Scientist: The target is a hemerythrin-like protein from Rhodospirillales: MNQTNPLPEWTDDLSVNVEIIDEDHQAFFRLAALMNDVTSTPDNDQPYLIETSINILEEYIEGHFLREQKAMAKADYAYLVEHIAAHDAFADRVTRIIQDYRQTGSIEKIGTLAHLVTDWLNNHIRVVDAQYKGILTNANVDDRPLVYMAAGLDTELVS

The starting design is a 73-residue minibinder: SREQRRVVIRYFLTKIGYSEDQIEEILDAFDGVEDQEEIEELIEMIREARPDVPNPDEQLLRLLVFYLSRLFQ

Predicted complex (target, then binder):
């Protein structure tokens, strides 16, 4: 009987007209839905599913924010500093919820995290990311798979 | 452990919509992976099993496979 508010979902009006960034955003919504679903999987494997989901989320946040921020920096985007600050504030909130979960074992915190991610993302895309539409484009964004962004992106081995 | 890794991969593949037969084939292939080139081959096998998987789901599967492969090195 633990009914929570439905998670926001991706809608096409969230597009920022950059394919790889839209894919990143869609994957965030998908990951949040999977995290929320894991909370209803009460068995011996639930802790593993939760920890895996958390680690993927942390790597995804790091890689996605780096992708956007590098593109904004390369474009001399006027509001880069404010955008980084918004990203840092969100990452800090995520880290605090994850730390609280690891200290308390409270599964409820994972559902809270999923709602935080989707609520924040919906607003961030509509209000903050929308401002770079037309500045960031498919032609000027690093479109490598996110795993290579998240891995610290040492690409001197490439090119 | 290897068994825990299989549980996690099965969970994600199930939620994305892979069939039980496809999942078992992928899990067996993953058990044999030893290096990054083999990881990329596994990811291609996953894509070929369901070429209609949306790109965001493919990105999540790629991140999952790389993450789990690093845990066992």
């Amino acid at each position: 009987m633990n009914q929570t508010n439905p998670l926001p979902e991706w809608t096409d009006d969230l597009s920022v007209n950059v394919e790889i960034i839209d894919e990143d955003h869609q994957a965030f919504f998908r990951l949040a839905a999977l995290m929320n679903d894991v909370t209803s999987t009460p068995d011996n494997d639930q802790p593993y599913l939760i920890e895996t989901s958390i680690n993927i989320l942390e790597e995804y946040i790091e890689g996605h924010f780096l992708r956007e921020q590098k593109a904004m920096a390369k474009a001399d985007y006027a509001y880069l500093v404010e955008h980084i600050a918004a990203h840092d504030a969100f990452a800090d909130r995520v880290t605090r919820i994850i730390q609280d979960y690891r200290q308390t074992g409270s599964i409820e915190k994972i559902g809270t995290l999923a709602h935080l991610v989707t609520d924040w993302l919906n607003n961030h895309i509509r209000v903050v990311d929308a401002q770079y539409k037309g500045i960031l484009t498919n032609a000027n964004v690093d479109d490598r798979p996110l795993v290579y962004m998240a891995a610290g992106l040492d690409t001197e081995l490439v090119s | 452990s290897r068994e825990q890794r299989r549980v996690v991969i099965r969970y994600f593949l199930t939620k994305i919509g892979y069939s039980e037969d496809q999942i078992e084939e992928i899990l067996d292939a993953f058990d044999g992976v030893e290096d990054q080139e083999e990881i990329e081959e596994l990811i291609e096998m996953i894509r070929e099993a369901r070429p209609d998987v949306p790109n965001p789901d493919e990105q999540l599967l790629r991140l999952l496979v790389f993450y789990l492969s690093r845990l066992f090195q």

How does it sit?

Colleague: Mainly on its first and fourth helices. On the first, binder Val8 meets target Tyr48, Leu49 and Thr52, while binder Tyr11 and Lys15 reach target Asp37. On the fourth, binder Leu60, Leu63 and Leu64 cover a hydrophobic patch including target Ile56 and Tyr60, flanked by salt bridges from binder Asp57 to target Arg30 and binder Arg70 to target Glu59. All structures and outcomes here are computed predictions, unconfirmed by experiment.

Scientist: Call the best design so far the parent, with each step starting from it. Is binding impaired by F66V?

Colleague: No, it's predicted to be preserved. On the fourth helix, valine touches target Val147 just as phenylalanine does, so the ring seems dispensable in this pose. The parent stays.

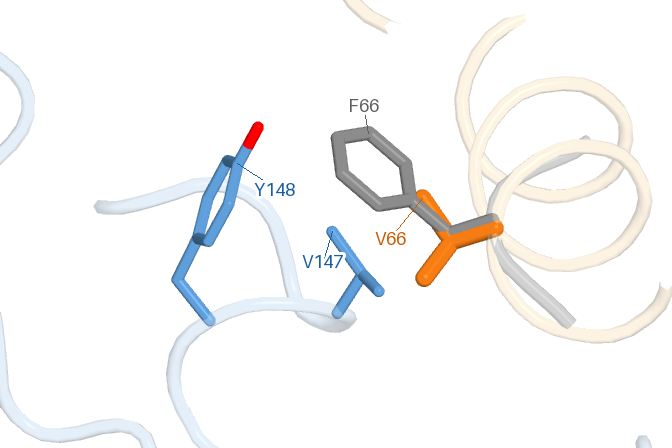
F66V beside target Val147 and Tyr148, with the old side chain gray, the new one orange and target residues blue. Only one of the repeated predictions is pictured each time, with dashes for its possible hydrogen bonds; the description keeps to bonds found in a majority of the models.

Scientist: Would the Y11K and Q59I variant hurt the binder's grip?

Colleague: Yes, predicted binding is far weaker, so neither swap is kept. In the parent, Tyr11 lies against target Val38 and Leu49 and hydrogen-bonds to Asp37 and the Leu34 backbone. Binder Gln59 bonds to target Glu23 and the Leu146 backbone. Either loss could matter, but the variant can't be placed reliably.

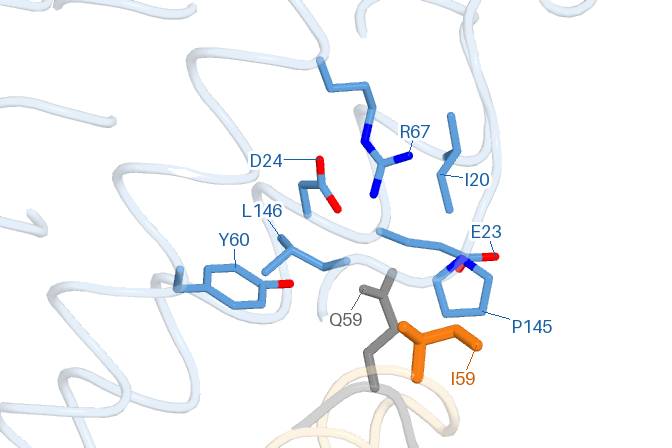
Q59I laid onto the parent's pose, near target Glu23, Tyr60 and Leu146.

Scientist: Could V7L with Y11R weaken the interaction?

Colleague: Yes, it's expected to weaken it greatly, and the parent stands. Leucine adds bulk where binder Val7 meets target Asp45, and arginine puts a charge where the tyrosine ring meets hydrophobic side chains. With no dependable pose, the cause is uncertain.

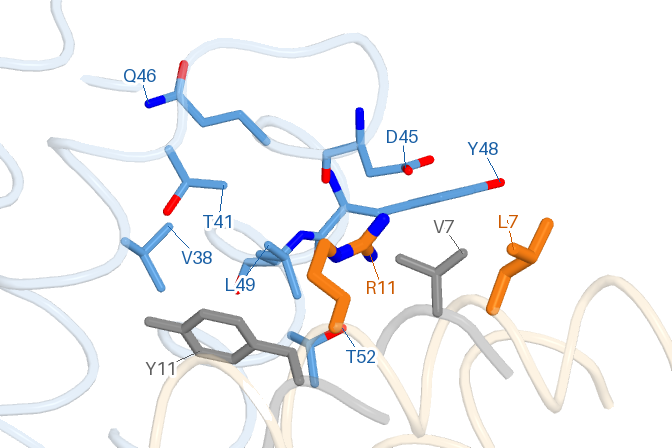
V7L and Y11R laid onto the parent's pose, near target Val38, Asp45 and Leu49.

Scientist: What's the effect of L63A on binding?

Colleague: Positive, by a large predicted margin, making this the new parent. Binder Leu63 touches target Ile56, Tyr60 and Val147, whereas alanine reaches only Ile56. Other contacts rearrange, with binder Phe12 gaining target Thr52. Leucine may be too bulky here, and a methyl group may let the fourth helix settle more comfortably.

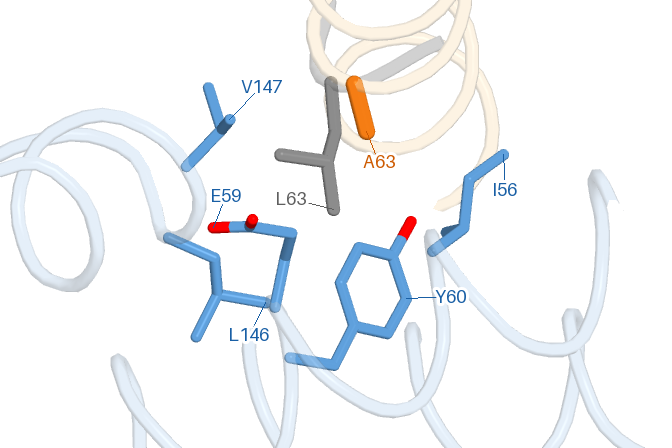
L63A among target Ile56, Tyr60 and Val147.

Scientist: True or false: relative to the parent, R47Y with Q59M would favor binding.

Colleague: True, as modelled, and both carry forward. Binder position 47, on the third helix, has no lasting target contact before or after. Binder Gln59 touches target Ala27 and bonds to the Leu146 backbone; in a shifted pose, methionine lies along Gln26, Ala27 and Arg30. Its flexible, nonpolar chain may suit their carbon-rich parts, though neither swap is isolated.

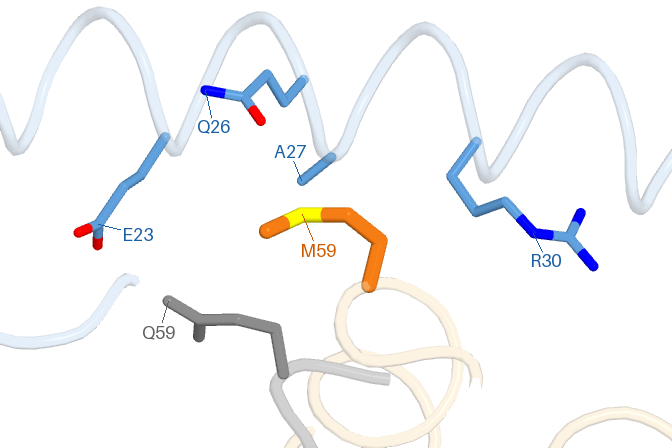
Q59M near target Gln26, Ala27 and Arg30, with the old binder laid onto the new pose.

Scientist: Give a verdict on V8I with R70N: tighter, looser, or same binding?

Colleague: Much looser, the prediction says, so both are dropped. At binder position 8, isoleucine keeps target Thr52 but trades Tyr48 for Leu49. At position 70, asparagine loses the salt bridge to target Glu59 and the contact with Ala151, and only grazes Val147. Extra bulk at one site or lost reach at the other could be responsible.

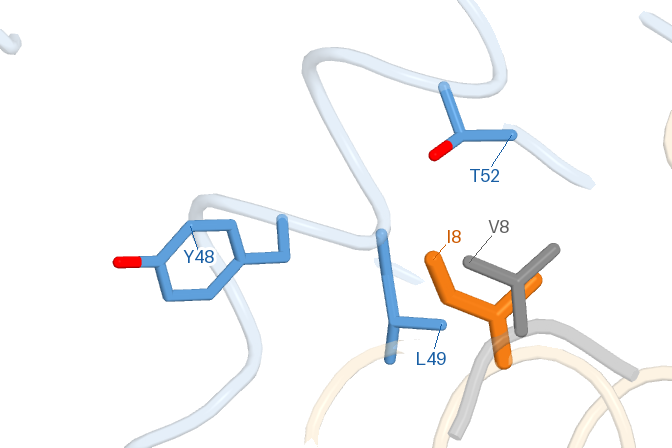
V8I beside target Tyr48, Leu49 and Thr52.

Scientist: Is binding impaired by I43E?

Colleague: Yes, it's predicted to be impaired, and the parent stays. Neither residue holds a target contact from this third-helix position, yet the pose shifts and binder Met59 leaves target Gln26 and Arg30. Perhaps a charge replacing a hydrophobic side chain disturbs the binder's own packing.

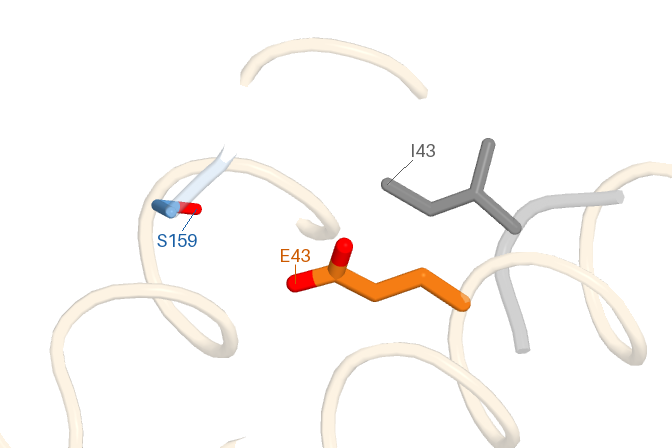
I43E shown with target Ser159.

Scientist: Would the V7G variant hurt the binder's grip?

Colleague: Yes, it's expected to weaken binding sharply, so valine remains. Binder Val7 rests against target Asp45, which glycine hardly reaches. Glycine also tends to destabilize helices, so the first helix may lose both contact and rigidity.

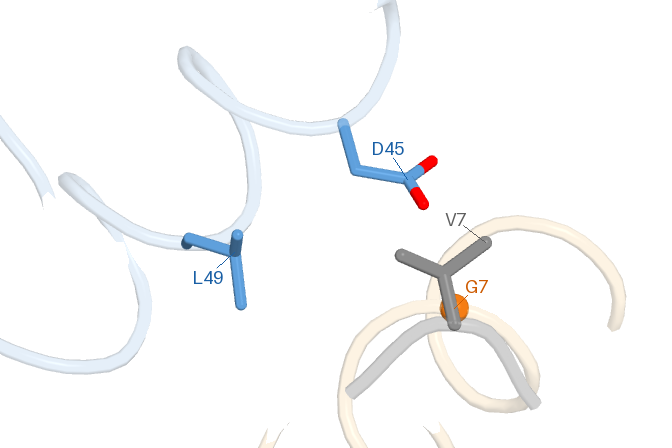
V7G near target Asp45 and Leu49.

Scientist: Could Y11E with F66Q weaken the interaction?

Colleague: Yes, severely in the prediction, and neither is kept. Binder Glu11 puts a negative charge near target Asp37, where tyrosine offers a hydrogen bond. In this parent, Phe66 nestles among target Ile56, Glu59, Tyr60, Leu146, Val147 and Ala150; glutamine merely brushes Tyr48 in a different pose. Repulsion and lost hydrophobic contact are both plausible causes.

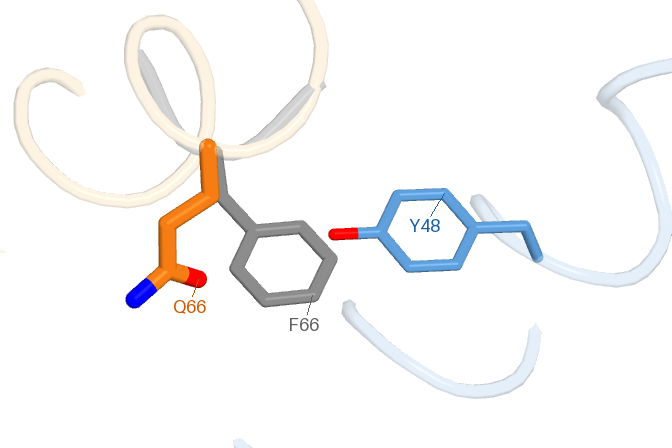
F66Q near target Tyr48, with the old binder laid onto the new pose.

Scientist: What's the effect of Q4F with R70F?

Colleague: Negative, and strongly so as computed; the parent holds. Binder Gln4 leans on target Tyr48, and binder Arg70 pairs with target Glu59. Rigid rings may fit poorly at these ends of the interface, but no trustworthy pose shows which swap matters.

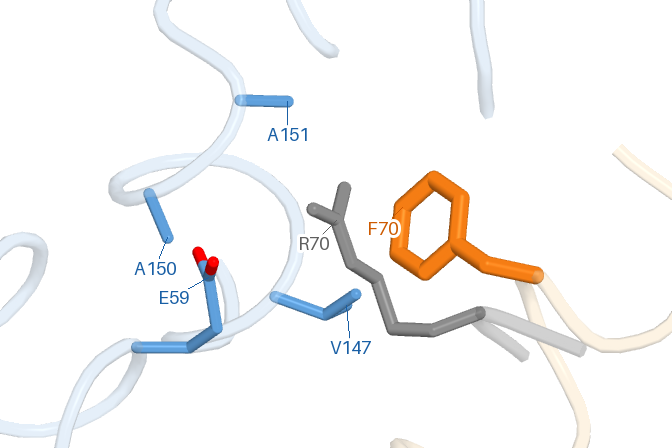
R70F near target Glu59, Val147 and Ala151.

Scientist: True or false: Y11V with L60I would favor binding over the parent.

Colleague: False; it's predicted to disfavor binding heavily, so both are discarded. Valine lacks the reach and hydroxyl of binder Tyr11, and isoleucine moves the branch point where binder Leu60 meets target Arg30 and Leu34. The variant's placement is too uncertain to say more.

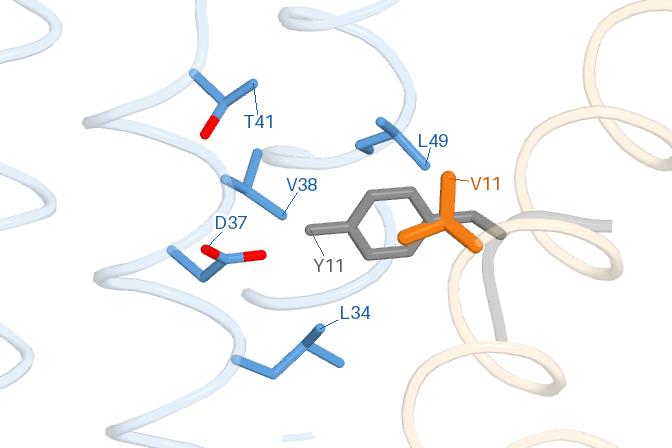
Y11V among target Leu34, Asp37, Val38 and Leu49.

Scientist: Your verdict on K15A with F66L: tighter, looser, or the same?

Colleague: Far looser as modelled, leaving the parent unchanged. Alanine can't make binder Lys15's salt bridge to target Asp37, and leucine offers less surface than binder Phe66 to the patch around target Val147. No reliable pose emerges, and valine's earlier tolerance at 66, in another parent, cautions against blaming leucine alone.

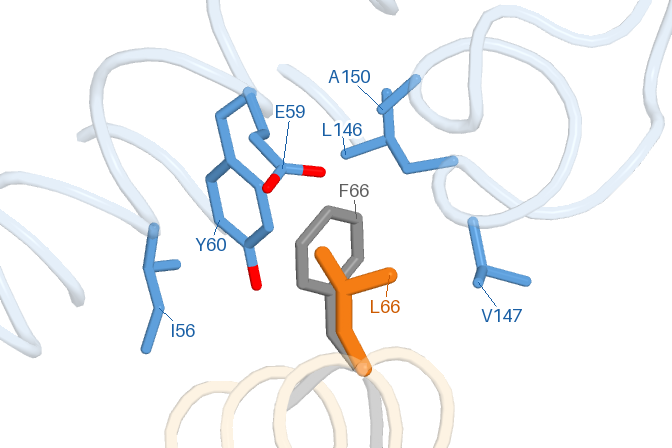
F66L laid onto the parent's pose, near target Ile56, Tyr60 and Val147.

Scientist: Is binding impaired by R5Q with E58V?

Colleague: Not at all; predicted binding is enhanced, and this becomes the parent. Binder Arg5 skims target Tyr48, while Gln5 has no persistent contact, nor does either residue at binder position 58. The pose shifts, bringing binder Gln36 against target Tyr148 and Leu153, while binder Tyr11 and Lys15 lose their bonds to target Asp37. The gain looks indirect and can't be assigned to either swap.

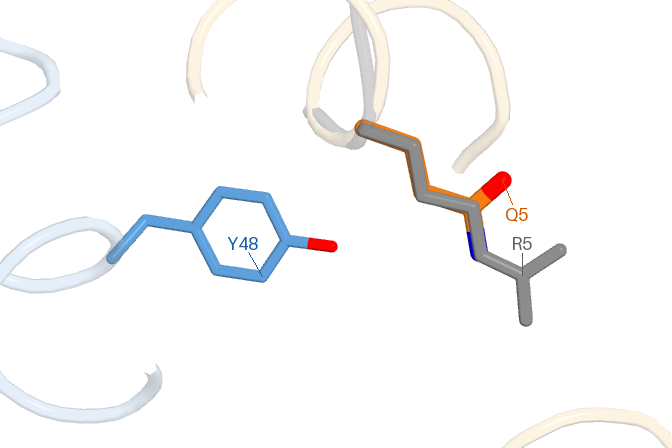
R5Q beside target Tyr48.

Scientist: Would the Y11F and R62K variant hurt the grip?

Colleague: Yes, it's expected to weaken binding, so it isn't adopted. Binder Phe11 keeps target Val38 and Leu49 and adds Leu34. Binder Lys62 keeps target Pro145 and gains a salt bridge to Glu156, but gives up arginine's contacts with Val147 and Tyr148. Binder Gln36 also leaves target Tyr148 and Leu153. Those losses may outweigh the gains, though the missing hydroxyl could matter too.

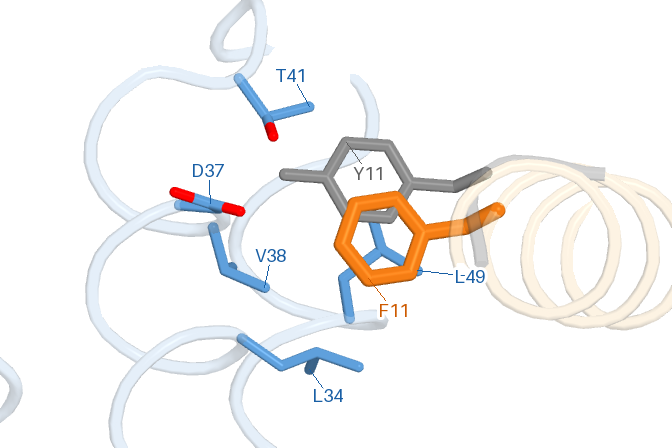
Y11F among target Leu34, Val38 and Leu49.

Scientist: Could Q5F weaken the interaction?

Colleague: Yes, the prediction is that it does, so glutamine stays. Neither side chain consistently reaches the target. Further along the first helix, binder Lys15 trades target Leu34 for Asp37, but the contacts don't explain the decline.

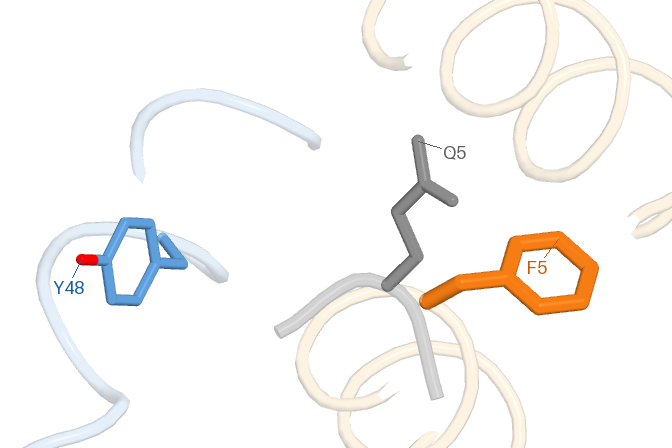
Q5F beside target Tyr48.

Scientist: What's the effect of R70K?

Colleague: Neutral, as predicted, and the parent keeps arginine. Lysine retains the positive charge but loses the salt bridge to target Glu59, suggesting that this pairing contributes little in the current pose.

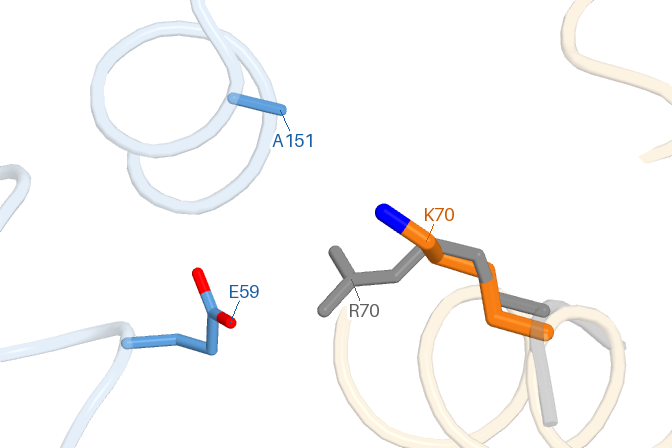
R70K near target Glu59 and Ala151.

Scientist: Give a verdict on Q4E with M59I: tighter, looser, or the same?

Colleague: Much looser by prediction, so neither carries forward. Binder position 4 still touches target Tyr48, but now brings a negative charge toward an acidic target. Binder Met59 meets target Glu23, Ala27 and Leu146, and its backbone bonds to Tyr60; isoleucine sits by Gln26, Ala27 and Arg30 instead. The shifted pose also separates binder Gln36 from target Tyr148 and Leu153. Either swap could drive this.

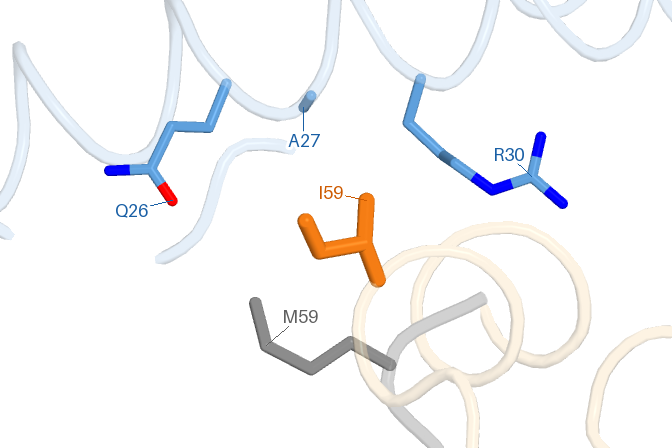
M59I near target Gln26, Ala27 and Arg30, with the old binder laid onto the new pose.

Scientist: Which design comes out best overall?

Colleague: The one carrying R5Q, R47Y, E58V, Q59M and L63A, with a confidently modelled interface and far better predicted binding than the start: SREQQRVVIRYFLTKIGYSEDQIEEILDAFDGVEDQEEIEELIEMIYEARPDVPNPDVMLLRALVFYLSRLFQ

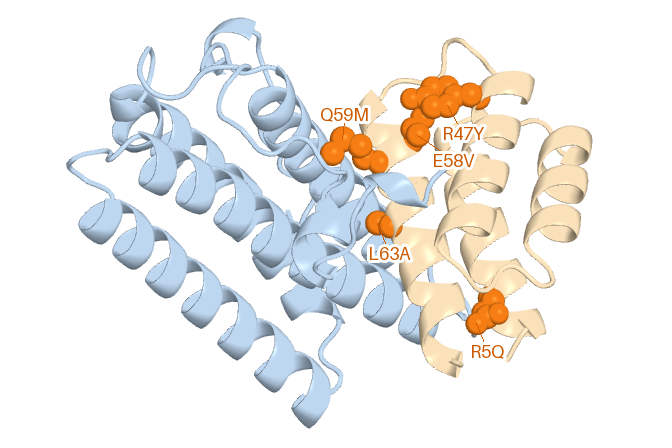
The whole final complex, with the target pale blue, the binder pale orange and the side chains changed by R5Q, R47Y, E58V, Q59M and L63A as orange spheres.

Scientist: What does this target want from a binder?

Colleague: The predictions favor a close-fitting, largely hydrophobic face with polar edges. The clearest lesson is a small side chain at binder position 63, where alanine faces target Ile56 and Tyr60. Around it, the favored binder has flexible Met59, aliphatic Leu60 and Leu64, and Arg62 and Phe66 against target Val147 and Tyr148. Polar contacts run from binder Gln36, Glu40, Asn55, Asp57 and Tyr67, though no step tests those.

On the first helix, the predictions favor compact hydrophobic Val7 over glycine, alongside binder Val8 and aromatic Tyr11 near target Leu49. Every Tyr11 replacement fares worse, but always with a second swap, so that evidence is only suggestive.

They disfavor glutamate at binder position 43 and phenylalanine at 5, although neither steadily touches the target, and they hint that an acid facing target Asp37 is best avoided. Salt bridges alone are a poor guide: the one at binder position 70 appears expendable, and a new one at 62 accompanies a decline. How the helices sit together on the target seems to matter more.